# Side-chain choices for a minibinder against a Leptospira polyketide cyclase/dehydrase

This site poses a mixed chemical problem: a binder has to cover aromatic and aliphatic side chains while leaving nearby charged groups with either water or a polar partner. The target is a Leptospira polyketide cyclase/dehydrase and lipid transport protein, possibly one domain of it, and the binder is a helical, 83-residue miniprotein.

Target sequence: MSKTKNTKHISVTIPVAQKVAYEYLSEPKYFPEWASGLCKSISPLGNGEWSIDSPMGQLTAKFTDTNPYGILDHYVIFSPENISYNPLRIIENGEGSELIFTLFQTEGMTPEKFEEDSDWIKKDLEELKGILINKFAH

Starting design: SLAEKLKGKALGAPMMMAFMFGRLLKNAIDNLKEQVAAAKAAGDEEKAARLEDQLGRVQELFKKHKKVHAEAKAIILSDPPEQ

Folding the sequences together gives this model.
């Protein structure tokens, strides 16, 4: 078995300056207000981590600290042995930005499911692009 | 209200997290359906019942997630553009 996974990079080009887009996307302090309707409870653990009591069990969400590199990675931790890694980056593209999600085909994921996930992510990125344009591109 | 709490706030991170959580929930639903089928095929009725209960709860959470997402988008789009 390969130690690496099949990978797709799903991206959108956004006519909004990278720093502006990063600041908007990276502010996790409102996460508890959003998540309170989704889960039984959510509380901060420190270091960018949040404890989530969900129907799937206890989860930890971990956001990357604010940084100058456009890193928006998130981890969803069910257990030390079961971690969902969600790489998300926003980089400069001229006067605008490029928002990039990297999707891995996890063990047991069929090609059809992998494509379905890829399509889902593209729709989400397009929606974020539309929001950023509405907020910042005039 | 939620609208009052969120007005004028930067909602990108909540929206991004909602996107990721939605896909996570969808994948969990798919996996639980497979696990229920496997438990039934194995004749493990107690396990099948526990998994079906968990599946129902995750399905309800998925519905709530979609509603919260739609409300957030409506709030964001109703605010004036930033400078």

All structures and outcomes here come from computational prediction, with no assay behind them. Each candidate carries one or more substitutions in the binder and is compared with the working design, meaning the best sequence so far.

## 1. p.Val68Ile

The substitution p.Val68Ile is predicted to leave binding about the same, and it is not kept. In binder helix 3, valine rests against target Trp34 and Leu38, whereas the larger isoleucine only grazes Trp34. A new hydrogen bond from binder Lys64 to the backbone of target Gly37 may offset the lost packing.

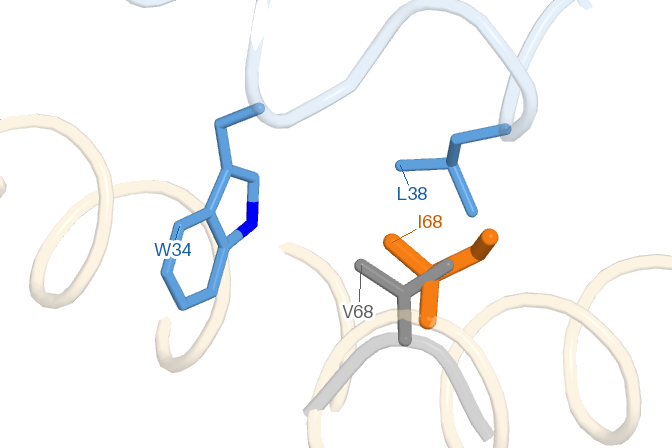
The p.Val68Ile site, with the old side chain gray, the new one orange, and target Trp34 and Leu38 blue. These views use one predicted model apiece and draw its polar contacts as dashes; some don't hold up in repeat predictions, and the text doesn't count them.

## 2. p.Met20Phe

With p.Met20Phe, predicted binding is essentially unchanged, so methionine stays. This helix 2 position keeps its contact with target His74 and trades Asn86 for Leu88 and Phe101. The ring apparently fits among these nonpolar neighbours without offering a net advantage.

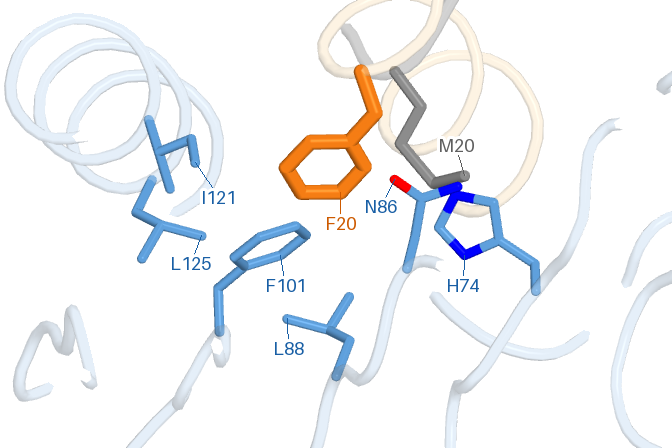
p.Met20Phe among target His74, Asn86, Leu88 and Phe101.

## 3. p.Leu11Ile + p.Arg23Tyr

Together, p.Leu11Ile + p.Arg23Tyr are predicted to impair binding severely, and both are dropped. In the working design, loop residue Leu11 brushes target Tyr24. Arg23, in binder helix 2, hydrogen-bonds to target Asn86, forms a salt bridge with Asp117 and lies against Trp120 and Ile121.

The candidate cannot be placed reliably on the target. Losing arginine's charge is a plausible cause, but this pair does not separate the two effects.

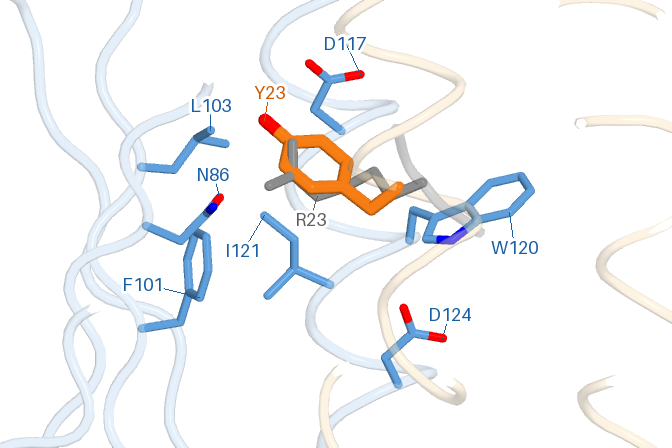
p.Arg23Tyr with target Asn86, Asp117, Trp120 and Ile121.

## 4. p.Leu24Pro + p.Pro81Ser

The pair p.Leu24Pro + p.Pro81Ser is predicted to impair binding greatly and is set aside. Beforehand, binder Leu24 meets target Val76, while loop residue Pro81 skims target Asn134 and Lys135. Afterwards there is no dependable model of the complex. Proline lacks a backbone NH and could disrupt helix 2, although neither substitution is tested alone.

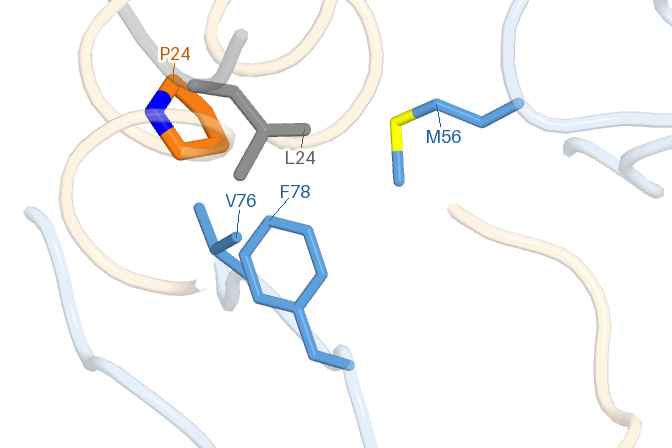
p.Leu24Pro near target Met56, Val76 and Phe78.

## 5. p.Arg23Ser + p.Val68Ile

Combining p.Arg23Ser + p.Val68Ile is predicted to impair binding sharply, so the starting design stands. The bound arrangement is too uncertain to give new contacts. Since p.Val68Ile alone is neutral, suspicion falls on p.Arg23Ser. Short, uncharged serine is unlikely to replace either the salt bridge to target Asp117 or the packing along Trp120 and Ile121.

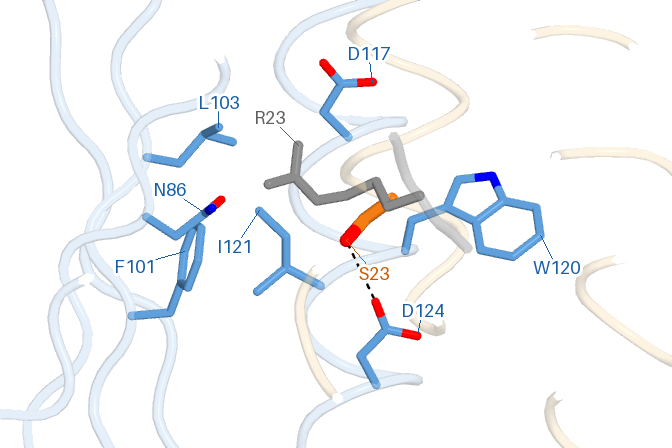
p.Arg23Ser with target Asn86, Asp117, Trp120 and Ile121.

## 6. p.Leu25Ile

The substitution p.Leu25Ile is predicted to improve binding and enters the working design. In helix 2, leucine hardly reaches target Met56, but isoleucine settles against it. Branching closer to the backbone seems to put nonpolar surface where the methionine can use it. Binder Lys5 also gains contact with target Glu33, and binder Ile76 makes a backbone hydrogen bond to target Lys135.

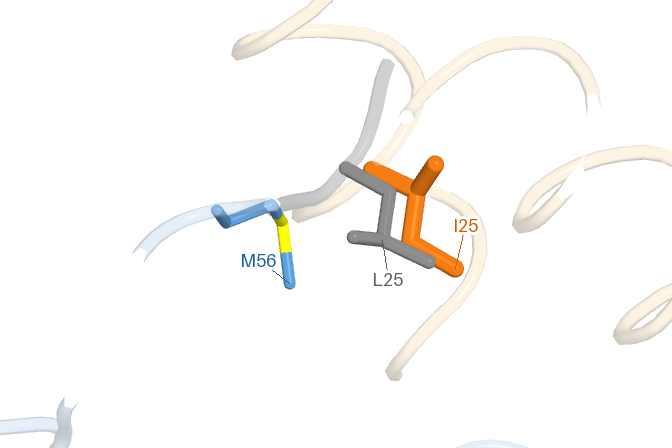
p.Leu25Ile beside target Met56.

## 7. p.Leu6Ser + p.Leu61Gln

For p.Leu6Ser + p.Leu61Gln, the prediction is impaired binding, and neither is retained. In helix 1, Leu6 covers target Trp34, while serine finds no stable partner. In helix 3, Leu61 contacts target Leu38, Pro55 and Met56, while glutamine keeps only Pro55. The binder also shifts on the target. Both substitutions put polar groups at hydrophobic contacts, so either could be responsible.

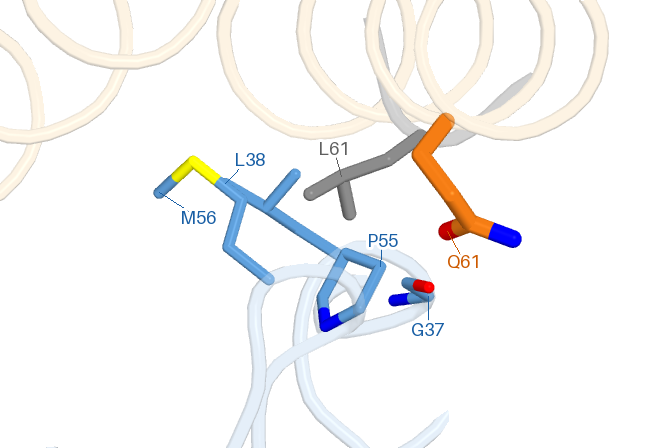
p.Leu61Gln with target Gly37, Leu38, Pro55 and Met56.

## 8. p.Asp30His

Introducing p.Asp30His is predicted to impair binding, so aspartate remains in helix 2. Histidine still touches target Lys113 but gives up the salt bridge to it, and binder Arg23 loses its salt bridge to target Asp117. These losses appear to outweigh both the relief of repulsion near target Glu116 and a new pairing of binder Lys26 with Asp117.

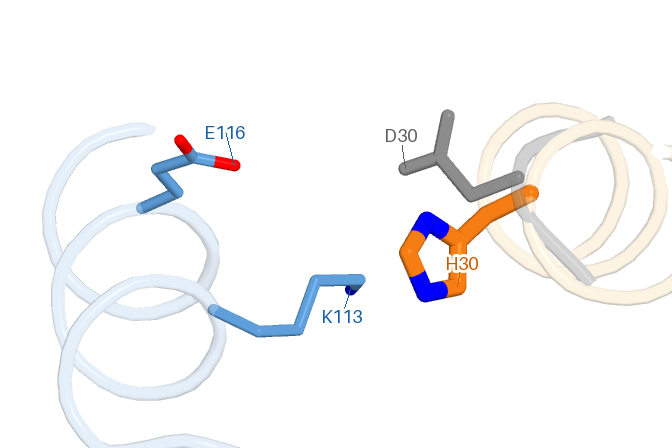
p.Asp30His near target Lys113 and Glu116.

## 9. p.Lys5Gln

The helix 1 substitution p.Lys5Gln is predicted to impair binding and is discarded. Lysine lies against target Glu33, whereas glutamine holds no lasting contact. Removing a positive charge near that acid may matter, as may the accompanying loss of a salt bridge between binder Lys26 and target Glu116.

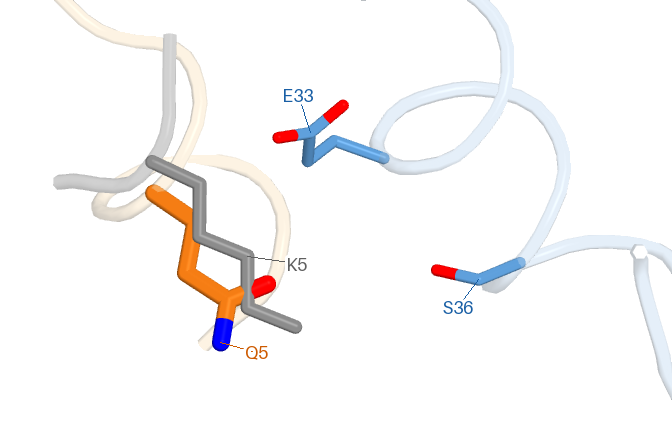
p.Lys5Gln with target Glu33 and Ser36.

## 10. p.Phe62Tyr

Adding a hydroxyl through p.Phe62Tyr is predicted to impair binding, and phenylalanine stays in helix 3. Either ring sits against target Trp120. Elsewhere, binder Lys5 leaves target Glu33 while other contacts form, so the contacts offer no clear explanation.

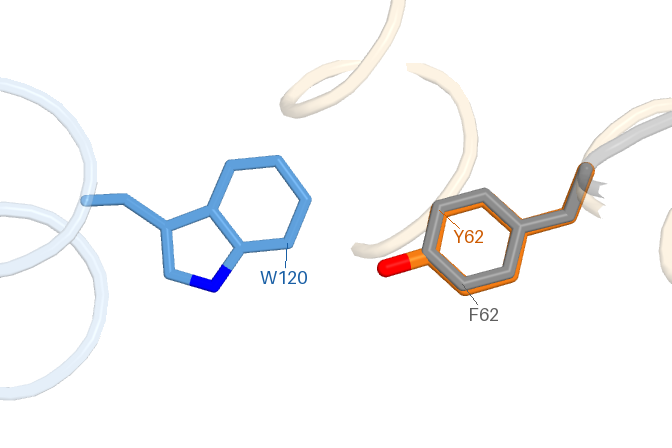
p.Phe62Tyr beside target Trp120.

## 11. p.Asn27Met

With p.Asn27Met, binding is predicted to be impaired, and the working design is unchanged. From helix 2, asparagine hydrogen-bonds to target Lys113 and Asp117. Methionine makes only glancing contact with target Met109 and Asp117. This charged patch probably suits an amide, which can both donate and accept hydrogen bonds, better than a thioether.

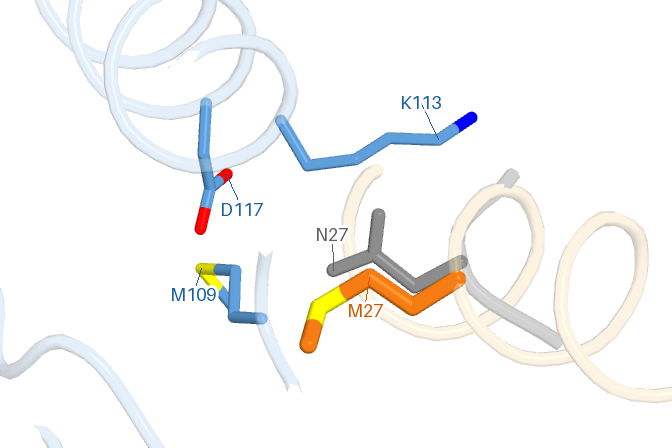
p.Asn27Met among target Met109, Lys113 and Asp117.

## 12. p.Ala72Leu

The helix 3 substitution p.Ala72Leu is predicted to improve binding and is carried forward. Alanine scarcely reaches target Trp34, while leucine is long enough to lie against it, plausibly burying more of the indole. Binder Leu6 moves from Trp34 to target Tyr30. Binder Lys5 loses target Glu33 here too, which suggests that contact is dispensable.

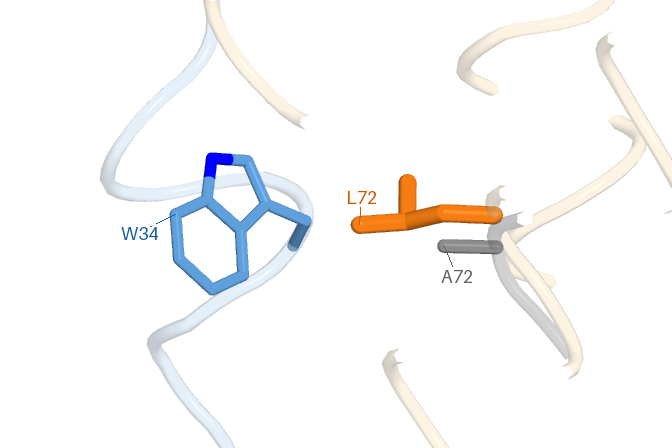
p.Ala72Leu beside target Trp34.

## 13. p.Phe19Leu + p.Asp79Gln

Together, p.Phe19Leu + p.Asp79Gln are predicted to improve binding, and both join the working design. In helix 2, Leu19 keeps phenylalanine's contacts with target Asp124 and Leu128 but lets go of Glu127. In the C-terminal loop, Gln79 hydrogen-bonds to target Lys135, which aspartate only brushed. Binder Pro81 also meets target His138. The gain could come from a better helix fit, a better anchored tail, or both.

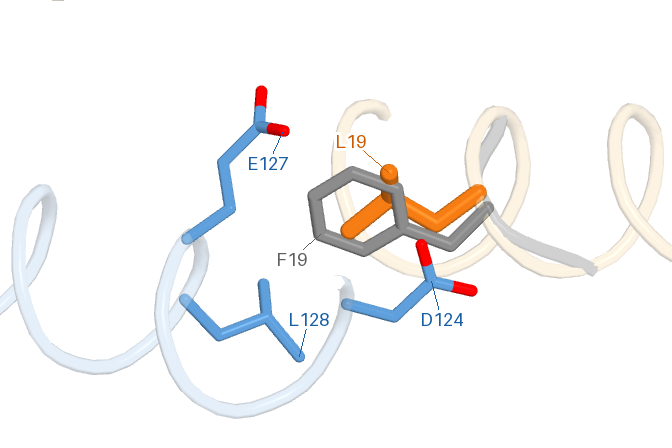
p.Phe19Leu with target Asp124, Glu127 and Leu128.

## 14. p.Lys64Gln

The substitution p.Lys64Gln makes no appreciable difference to predicted binding and is not adopted. In helix 3, lysine lightly touches target Gly37 and Leu38, and glutamine just grazes Leu38. With so little contact, the charge seems to contribute little.

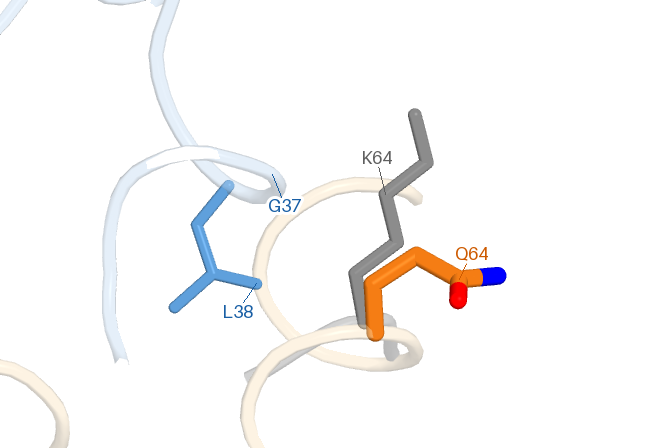
p.Lys64Gln near target Gly37 and Leu38.

## 15. p.Ala10Asn

Under p.Ala10Asn, predicted binding holds level, so alanine stays. Both residues rest on target Tyr24 from the loop before helix 2, and the added amide picks up no hydrogen bond to the target.

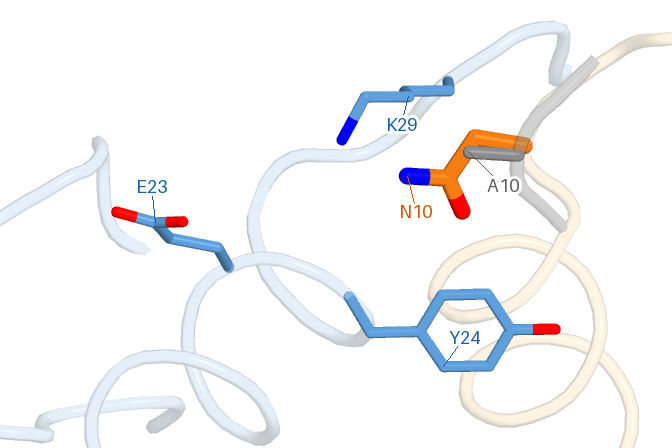
p.Ala10Asn with target Glu23, Tyr24 and Lys29.

## 16. p.Ala13Lys

The helix 2 substitution p.Ala13Lys is predicted to be neutral for binding and is left out. Lysine preserves the backbone hydrogen bond to target Tyr24 and adds packing with Leu25, Ser26, Glu27 and Phe63 on the target. However, binder Met17 loses target Pro28 and Phe31, and binder Ala10 loses Tyr24, so gains and losses may cancel.

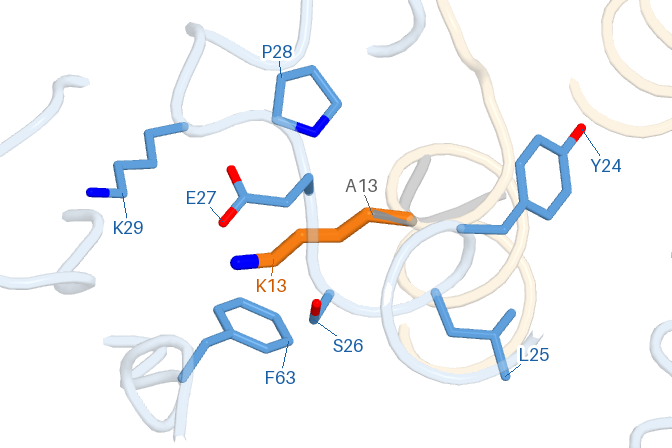
p.Ala13Lys among target Tyr24, Leu25, Ser26, Glu27 and Phe63.

## 17. p.Leu11Lys

The loop substitution p.Leu11Lys is predicted to impair binding severely and is rejected. Leucine only skims target Tyr24 and Tyr30, and lysine only skims Tyr24 and Glu27, so direct contacts do not explain the size of the effect. Binder Ala10, Pro14 and Met16 lose packing with target Tyr24, Tyr30 and Leu25 respectively, suggesting that leucine helps position this stretch.

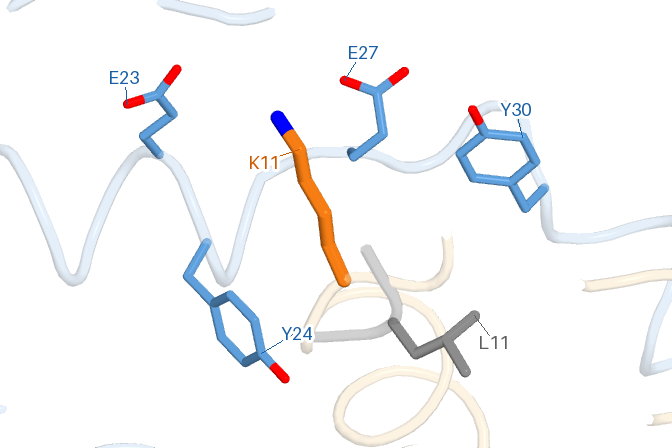
p.Leu11Lys with target Glu23, Tyr24, Glu27 and Tyr30.

## What this target wants

The best design overall is candidate 13, which carries p.Phe19Leu + p.Leu25Ile + p.Ala72Leu + p.Asp79Gln and is predicted to bind far better than the start.

Final design: SLAEKLKGKALGAPMMMALMFGRLIKNAIDNLKEQVAAAKAAGDEEKAARLEDQLGRVQELFKKHKKVHAELKAIILSQPPEQ

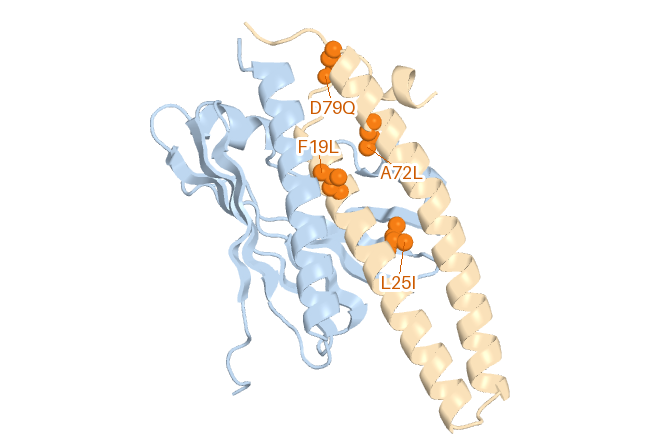
The final complex, with the target pale blue, the binder pale orange and side chains that differ from the start as orange spheres.

The predictions favor well-fitted aliphatic side chains over target Trp34, Leu38, Pro55 and Met56. That means isoleucine at binder position 25, leucine at 72 and probably leucine at 61. Against target Trp120, they prefer phenylalanine to tyrosine at binder position 62.

Around target Lys113 and Asp117, they favor complementary charges and hydrogen bonds, supplied by binder Arg23, Asn27 and Asp30. Binder Leu19 and Gln79 are supported only as a pair, and lysine is preferred to glutamine at position 5. Positions 10, 13, 20, 64 and 68 tolerate the single substitutions tried, without predicted benefit.

The predictions argue against removing those polar partners or placing lysine at binder position 11. Less directly, they warn against proline in the middle of helix 2 and polar replacements for Leu6 and Leu61. Extra bulk appears useful where it reaches nonpolar target surface, but added contacts alone do not ensure better predicted binding.